Replacements in an antibody Fv designed against a DUF1330 protein

The target is a DUF1330 domain-containing protein from Pseudomonadota. The site spans a helix, neighbouring strands and their connecting loops, and mixes hydrophobic with charged residues.

Target sequence: MKGYLVLDLAIKNLEEFLEYAERIPAQIEKHKGKYIVKGVVPEKIEGNWLPERLVVLEFASEKNAKEFLEDTESKKLFKLRHSSTKSNLIYAVGCE

Starting Fv: VH: EVQLVQSGAEVKKPGESLKISCKGSGYTSDSPMMGWVRQMPGKGLEWMGIINIDTSKTRYSPSFQGQVTISADKSITTAYLQWSSLKASDTAMYYCAREDSDRDPTAILLWGQGTLVTVSS VL: DIVMTQTPLSSPVTLGQPASISCRSSQSLDANLGLILLSWLQQRPGQPPRLLIYEASRRESGVPDRFSGSGAGTDFTLKISRVEAEDVGVYYCMQLRQLPYTFGGGTKVEIK

The predicted pose of the binder on its target:
């Protein structure tokens, strides 16, 4: 089953965020993940939820997604994301 | 609404010191970064440097490193630009500027009204 | 430092006609997640700068739709589709890709 990480973010510190954004793709690829929505500004269709930017990552398996989240180098980058953004991150299992 | 209010115009002689201020009025945004921009008479805009008001960490443009001091007072949401010894070539308009982070800080949105500094004998 | 080169230096324009301003950067202003860290500023006579366009093509709130921005990488354009009297002033491109932030040399738009 593929796994999905969905990230809702608003940038607060541009310089720190740009460092995060430059380095995180290597960690995603290391754990067999890829961007399927890469930081676009979403269009509101209905409801009150409207992220400033939306990221959706697809991982080949739940195990890959969990290893990405637990990786020590990933965690260093997550600290940089936490200090430079207001963000929410959720996981969902795919249909496949 | 957040506004940037700068101290008034200054007339100085070469060799004198000067400290000008930029105060955020209204509520503060989530972004504590404040920048300084110089505009010499009849010339374009030049980025001087930026300070994080909360941490006092500064970054200077190379042309201004060692030429001015940028500082802040977090308790009154104020940034300062300071010269220890003014030169006639410091005659310019000085703007403070910042992002206002109701949205992503990918632009400089807020500008102060400017402080005209005139340095002449 | 990223060098910003702006052309033309002066753009005299007949009222109601278009104006086009070019900006070139010494290195790419593209960042990951689709960010393009280029802004356009307007400075009317005697006033502080005002944000017109951010992220290369996004119009700031309250800016008339006759202003449009385009470009990516190292080449950028600001267009005014029909110049009005209130558009007189100096226009600057500005990069926020890396510190120190830097500006183009400015383009003076004036009515001829």
């Amino acid at each position: 089953m593929k796994g999905y990480l969905v990230l809702d973010l608003a940038i607060k510190n541009l310089e720190e965020f740009l460092e995060y954004a430059e380095r995180i793709p290597a960690q995603i690829e290391k754990h067999k993940g890829k961007y399927i929505v890469k930081g676009v500004v979403p269009e509101k269709i209905e409801g009150n939820w409207l992220p400033e930017r939306l990221v959706v990552l697809e991982f080949a398996s739940e195990k890959n997604a969990k290893e990405f989240l637990e990786d020590t180098e990933s965690k260093k980058l997550f600290k940089l994301r936490h200090s430079s953004t207001k963000s929410n991150l959720i996981y969902a299992v795919g249909c496949e | 609404e957040v506004q940037l209010v700068q101290s008034g115009a200054e007339v100085k002689k070469p060799g004198e010191s000067l400290k000008i201020s930029c105060k955020g009025s209204g509520y503060t945004s989530d972004s504590p970064m404040m920048g300084w921009v110089r505009q010499m008479p009849g010339k374009g805009l030049e980025w001087m440097g930026i300070i994080n008001i909360d941490t006092s960490k500064t970054r200077y443009s190379p042309s201004f490193q060692g030429q001015v001091t940028i500082s802040a007072d977090k308790s009154i949401t104020t940034a300062y630009l300071q010269w220890s010894s003014l030169k006639a070539s410091d005659t310019a308009m000085y703007y403070c500027a910042r992002e206002d982070s109701d949205r992503d800080p990918t632009a400089i949105l807020l500008w102060g009204q400017g402080t005209l500094v005139t340095v002449s004998s | 430092d990223i060098v910003m080169t702006q052309t033309p230096l002066s753009s005299p324009v007949t009222l109601g006609q278009p104006a086009s301003i070019s900006c070139r950067s010494s290195q790419s202003l593209d960042a990951n997640l689709g960010l393009i860290l280029l802004s356009w500023l307007q400075q009317r006579p005697g006033q502080p700068p005002r944000l017109l366009i951010y992220e290369a093509s996004r119009r700031e709130s309250g800016v008339p739709d006759r202003f449009s921005g385009s470009g990516a990488g190292t080449d950028f354009t600001l267009k005014i589709s029909r110049v009005e009297a209130e558009d007189v002033g100096v226009y600057y491109c500005m990069q926020l890709r890396q510190l120190p932030y830097t500006f183009g040399g400015g383009t003076k738009v004036e009515i001829k």

Numbering is sequential along each chain and follows no antibody scheme. Binder residues are marked VH or VL, and unmarked residues belong to the target. All structures and effects on binding described here come from computation, and none was measured. Each design is made from, and compared with, the best so far, called the incumbent, which is initially the starting Fv.

Design 1 makes the replacement VL E55W in CDR-L2, where the glutamate forms a salt bridge with Arg53. Predicted binding is essentially unchanged. The tryptophan lies against Val41 and Arg53, so added packing may offset the lost charge pair.

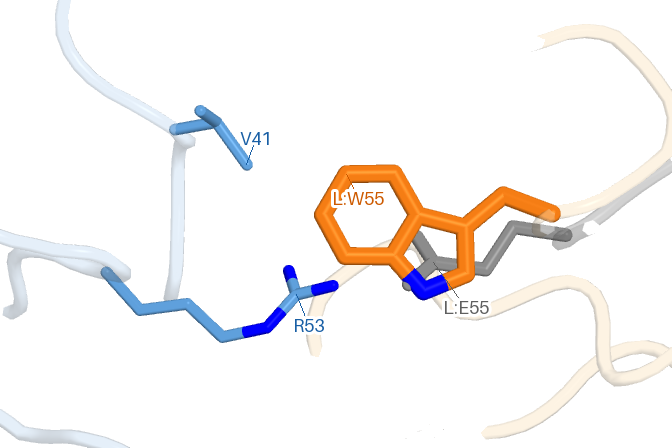
VL E55W beside Val41 and Arg53, with the old side chain gray, the new one orange and target residues blue. In every panel, a dashed line is a polar contact in that particular model; the description keeps to bonds found in a majority of the models.

Design 2 introduces VL L33K in CDR-L1, whose leucine nestles among Phe17, Ala21, Tyr35, Lys38 and Gly39. This is predicted to diminish binding sharply. No reliable bound arrangement emerges, probably because this largely nonpolar pocket cannot compensate for burying a charge.

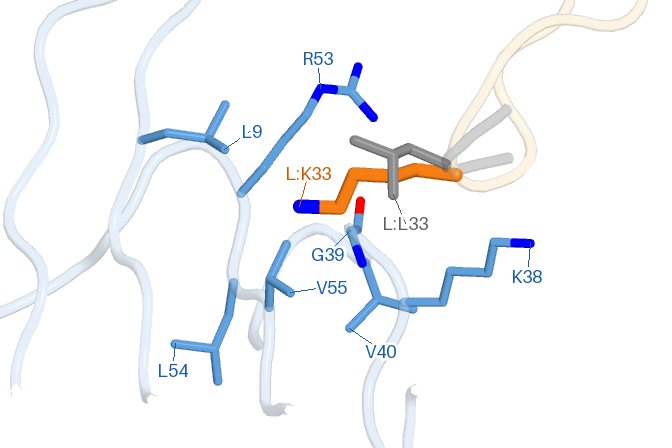
VL L33K laid onto the incumbent's pose, near Lys38, Gly39, Arg53 and Val55.

Design 3 carries VL L99K in CDR-L3, at a leucine that only grazes Glu15. Little change in binding is predicted. The lysine forms a salt bridge with Glu15, which may add little because VH Arg59 already pairs with that carboxylate.

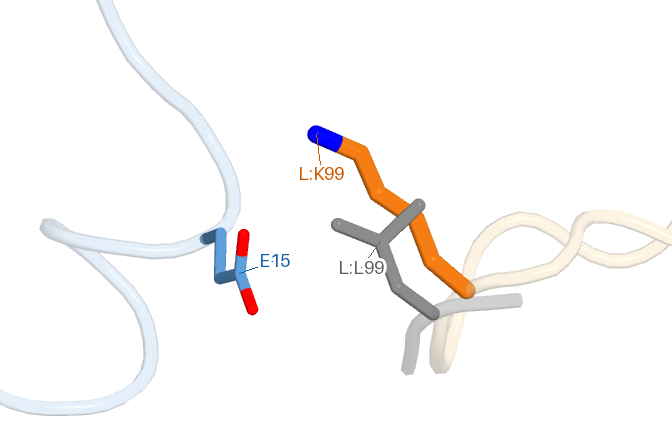
VL L99K beside Glu15.

In design 4, VL E55Q removes the charge that pairs with Arg53. Modelled binding stays about level. The glutamine hydrogen-bonds to Arg53, while VH Asp104 loses its contacts with Ile11. Together with the tryptophan variant, this suggests that VL position 55 need not be acidic.

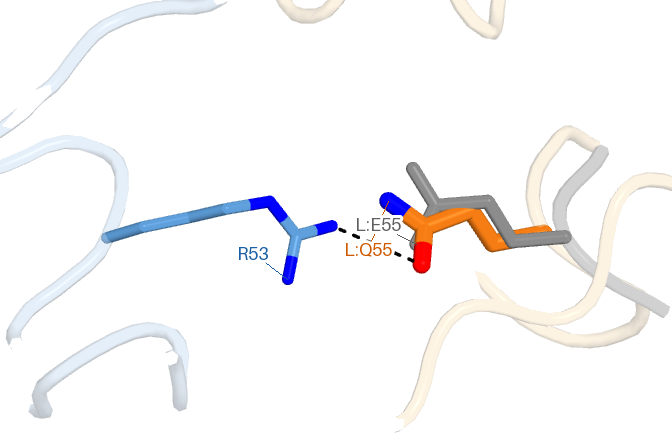
VL E55Q beside Arg53.

Design 5 makes VL R97N in CDR-L3, replacing an arginine salt-bridged to Glu22. The replacement has no clear effect on predicted binding. The asparagine merely brushes Leu18, so the lost bridge was probably worth little, as is common for charge pairs exposed to water.

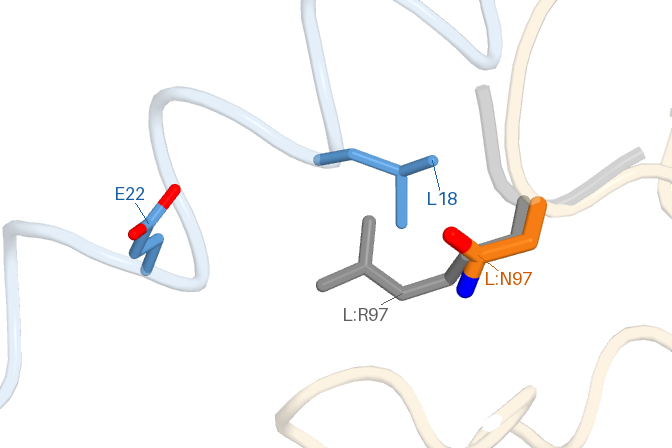
VL R97N with Leu18 and Glu22.

Design 6 introduces VH R103G in CDR-H3, where the arginine has only slight contact with Ile11 and Glu52. Binding is predicted to hold steady. The glycine stays near Glu52. VH Asp104 loses its hydrogen bond to the Ile11 backbone, but VH Ser31 gains one to the Lys12 backbone, and these shifts may cancel.

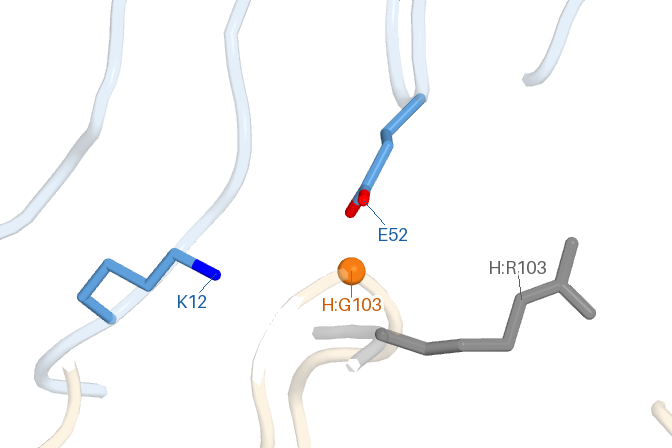
VH R103G with Lys12 and Glu52.

Design 7, VL L99I, again alters the leucine that skims Glu15. Predicted binding remains much the same. The isoleucine rests more fully against Glu15, but nonpolar contact with a charged residue presumably offers little.

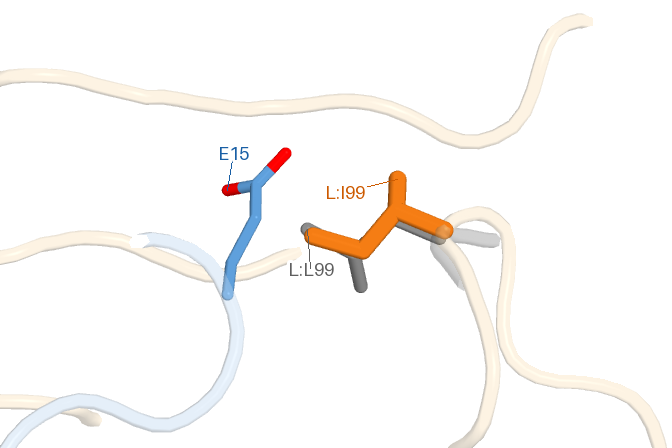
VL L99I beside Glu15.

Design 8 carries VH D104S in CDR-H3. The aspartate touches Ile11, hydrogen-bonds to its backbone and pairs with Arg53, but also lies near the like-charged Glu52. No appreciable change in binding is expected. The serine keeps only a faint contact with Glu52. Relief of repulsion and a new hydrogen bond from VH Ser31 to the Lys12 backbone may balance the losses.

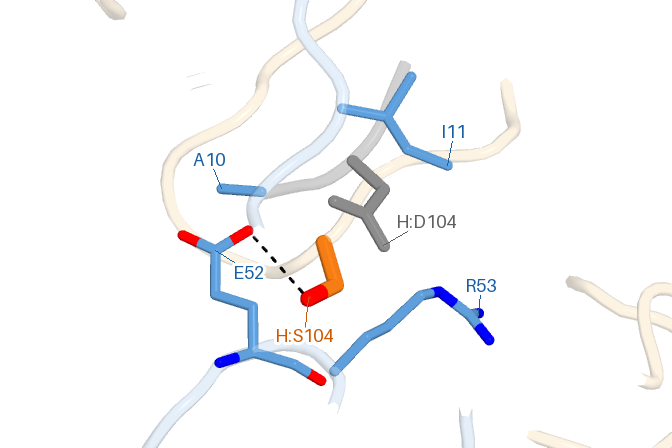
VH D104S with Ala10, Ile11, Glu52 and Arg53.

Design 9 makes VL L33R, at the leucine seated against Phe17, Ala21 and Tyr35. The replacement is predicted to diminish binding severely, and the starting Fv remains the incumbent. As with lysine, the complex cannot be modelled with confidence, which suggests that the pocket excludes long, positively charged side chains.

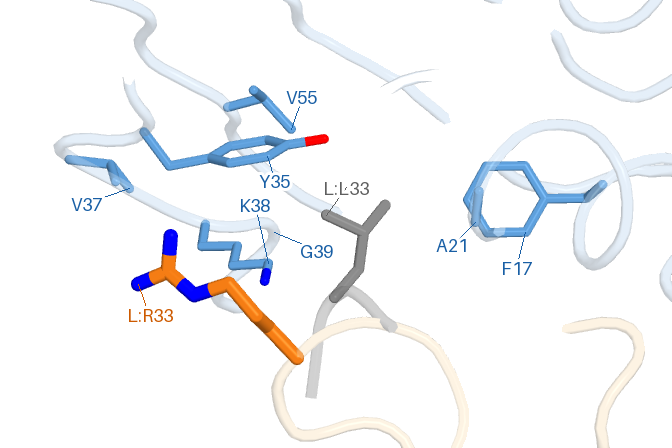
VL L33R laid onto the incumbent's pose, near Phe17, Ala21, Tyr35 and Lys38.

Design 10 introduces VL G34S at the adjacent CDR-L1 position, where glycine scarcely reaches Lys38. It is predicted to boost binding and becomes the incumbent. The serine hydrogen-bonds to the Lys38 backbone, and VL Asn32 gains hydrogen bonds to Tyr35 and Lys38. These polar links probably secure the loop on both sides of VL Leu33.

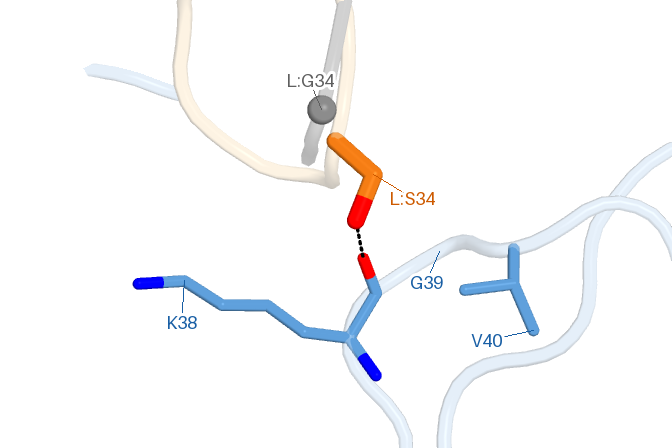
VL G34S with Lys38, Gly39 and Val40.

Design 11 makes VH P105A in CDR-H3, where the incumbent's proline lies against Ile11, Lys12 and Leu14. A boost in binding is predicted, and the replacement is carried forward with VL G34S. The alanine still touches Lys12 and forms a backbone-to-backbone hydrogen bond with Ile11. Proline lacks an amide hydrogen, so restoring that donor is a likely explanation. VH Met33 also gains contact with Asn13, and VL Leu99 with Glu15.

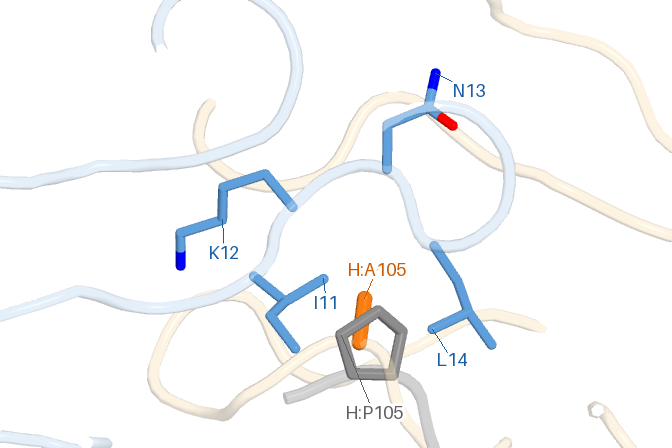
VH P105A with Ile11, Lys12, Asn13 and Leu14.

Design 12 combines VH T106S and VH L109A in CDR-H3. The threonine lightly contacts Ile11, Leu14 and Arg53, whereas the leucine has no persistent target contact. The pair is predicted to boost binding, and both replacements join the incumbent. The serine hydrogen-bonds to Arg53, and the alanine stays off the target. Nearby, VH Glu99 gains a hydrogen bond to the Leu14 backbone, VH Arg103 meets Val41 and VH Ser31 leans on Lys12, although VL Leu35 leaves Ile11 and Arg53. Smaller side chains may let the loop settle differently, but neither replacement can be credited alone.

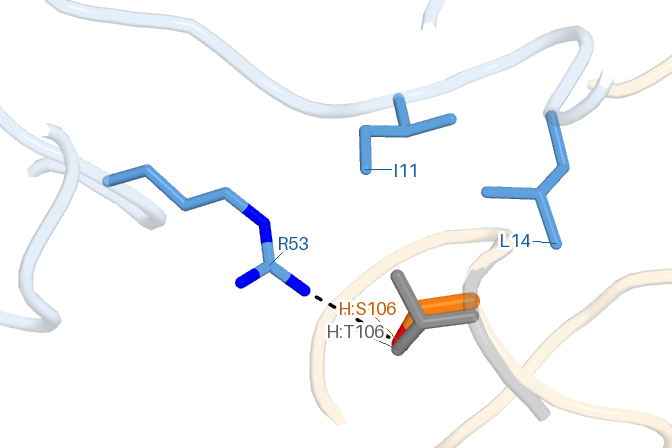
VH T106S with Ile11, Leu14 and Arg53.

Design 13 pairs VH A105K with VL L99I. The alanine bonds to the Ile11 backbone and touches Ile11 and Lys12, while the leucine rests on Glu15. Together they are predicted to diminish binding, and neither is kept. The isoleucine still meets Glu15, but the lysine finds no lasting contact, and VH Ser106 loses its bond to Arg53. Since VL L99I alone was neutral in the starting Fv, the bulky, charged lysine is the likelier cause.

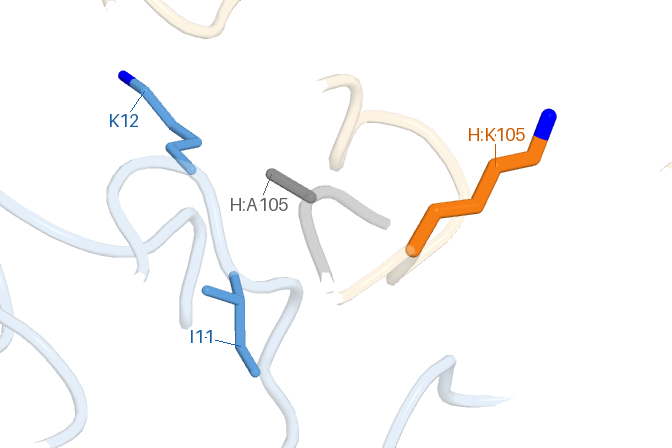
VH A105K with Ile11 and Lys12.

Design 14 carries VH S31D in CDR-H1, where the serine touches Lys12 and hydrogen-bonds to its backbone. Diminished binding is predicted, so the incumbent stands. Despite its complementary charge, the aspartate hardly reaches Lys12, and VH Glu99 loses its bond to Leu14. A small hydroxyl seems to suit this stretch of backbone better than a carboxylate.

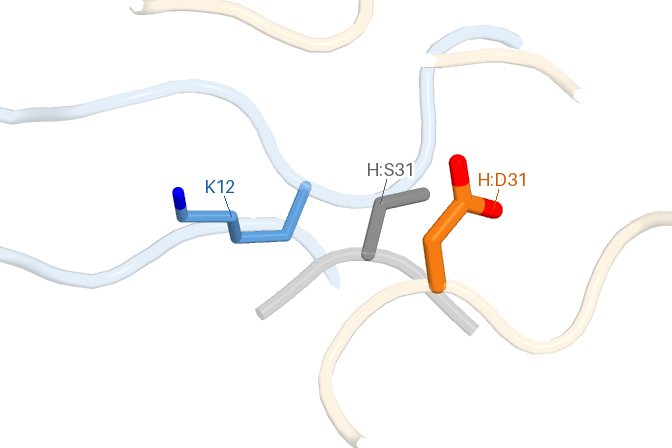
VH S31D beside Lys12.

Design 15 makes VH D104I, at an aspartate that now touches Ala10 and Ile11, bonds to the Ile11 backbone and pairs with Arg53. The replacement is predicted to diminish binding and is dropped. The isoleucine makes no stable contact, and the hydrogen bonds from VH Ala105 and VH Ser106 disappear. Serine was tolerated here in the starting Fv, so the cause may be the branched, nonpolar side chain, or a greater reliance on aspartate in the altered loop.

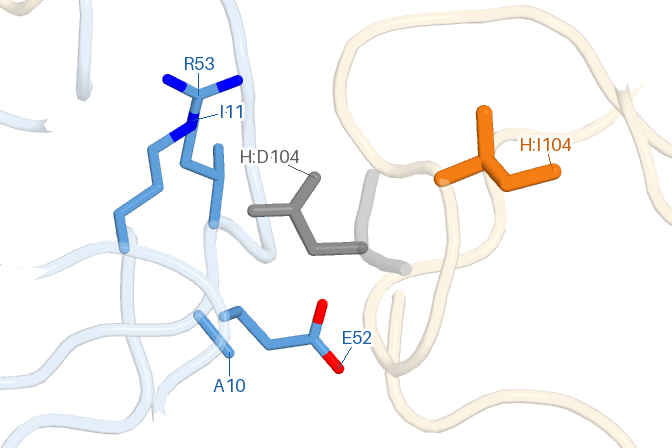
VH D104I with Ala10, Ile11, Glu52 and Arg53.

Design 16, VH S31K, replaces the serine bonded to the Lys12 backbone. It is predicted to diminish binding, leaving the incumbent in place. The lysine lies against Lys12 without the hydrogen bond, and the contacts of VH Met33 with Asn13 and VH Glu99 with Leu14 are lost. Because both charges fare poorly here, size and hydrogen bonding probably matter more than repulsion.

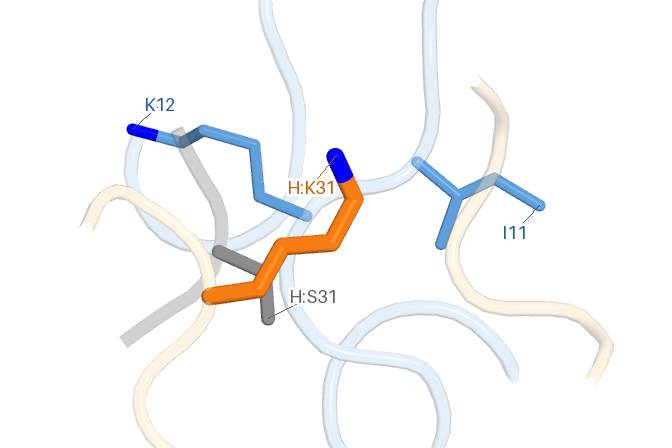
VH S31K with Ile11 and Lys12.

Design 17 combines VH D104G and VH A105T. Both original residues hydrogen-bond to the Ile11 backbone, and the aspartate also pairs with Arg53. The combination is predicted to diminish binding and is not retained. The glycine backbone bonds to Glu52, the threonine only grazes Ile11, and VH Ser106 lets go of Arg53. The loop appears to slip from the strand, though the two effects cannot be separated.

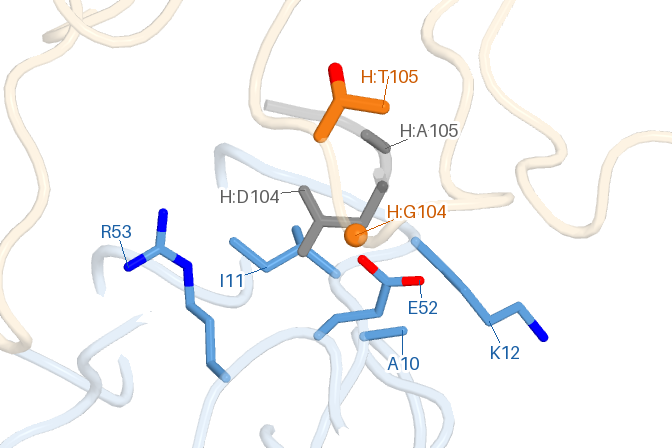
VH D104G and VH A105T with Ala10, Ile11, Lys12, Glu52 and Arg53.

Design 12 is the best of the series. Its replacements, VL G34S, VH P105A, VH T106S and VH L109A, are together predicted to boost binding greatly over the starting Fv, and its interface is modelled with confidence.

Final Fv: VH: EVQLVQSGAEVKKPGESLKISCKGSGYTSDSPMMGWVRQMPGKGLEWMGIINIDTSKTRYSPSFQGQVTISADKSITTAYLQWSSLKASDTAMYYCAREDSDRDASAIALWGQGTLVTVSS VL: DIVMTQTPLSSPVTLGQPASISCRSSQSLDANLSLILLSWLQQRPGQPPRLLIYEASRRESGVPDRFSGSGAGTDFTLKISRVEAEDVGVYYCMQLRQLPYTFGGGTKVEIK

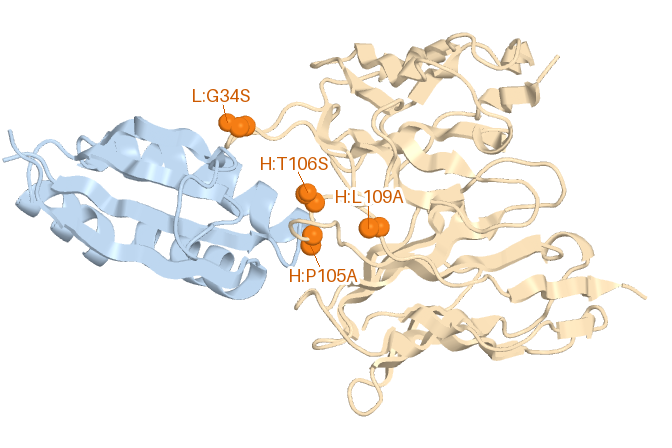
The final complex, with the target pale blue, the binder pale orange and side chains that differ from the start as orange spheres.

Against this target, the predictions favor a hydrophobic anchor supported by hydrogen bonds to the target's backbone. VL Leu33 fills the pocket at Phe17, Ala21 and Tyr35, flanked by the polar VL Asn32 and VL Ser34, while other VL leucines cover Leu14, Phe17 and Leu18. Along Ile11 and Lys12, short side chains are preferred: serine at VH 31, aspartate at VH 104 (serine sufficed in the starting Fv) and alanine, with its free backbone amide, at VH 105. VH Ser106, which reaches Arg53, is favored in combination with VH Ala109. Adding or removing salt bridges at VL 55, 97 and 99 makes little predicted difference. The choices to avoid are lysine or arginine at VL 33, charged residues at VH 31, and probably bulky or branched side chains at VH 104 and 105.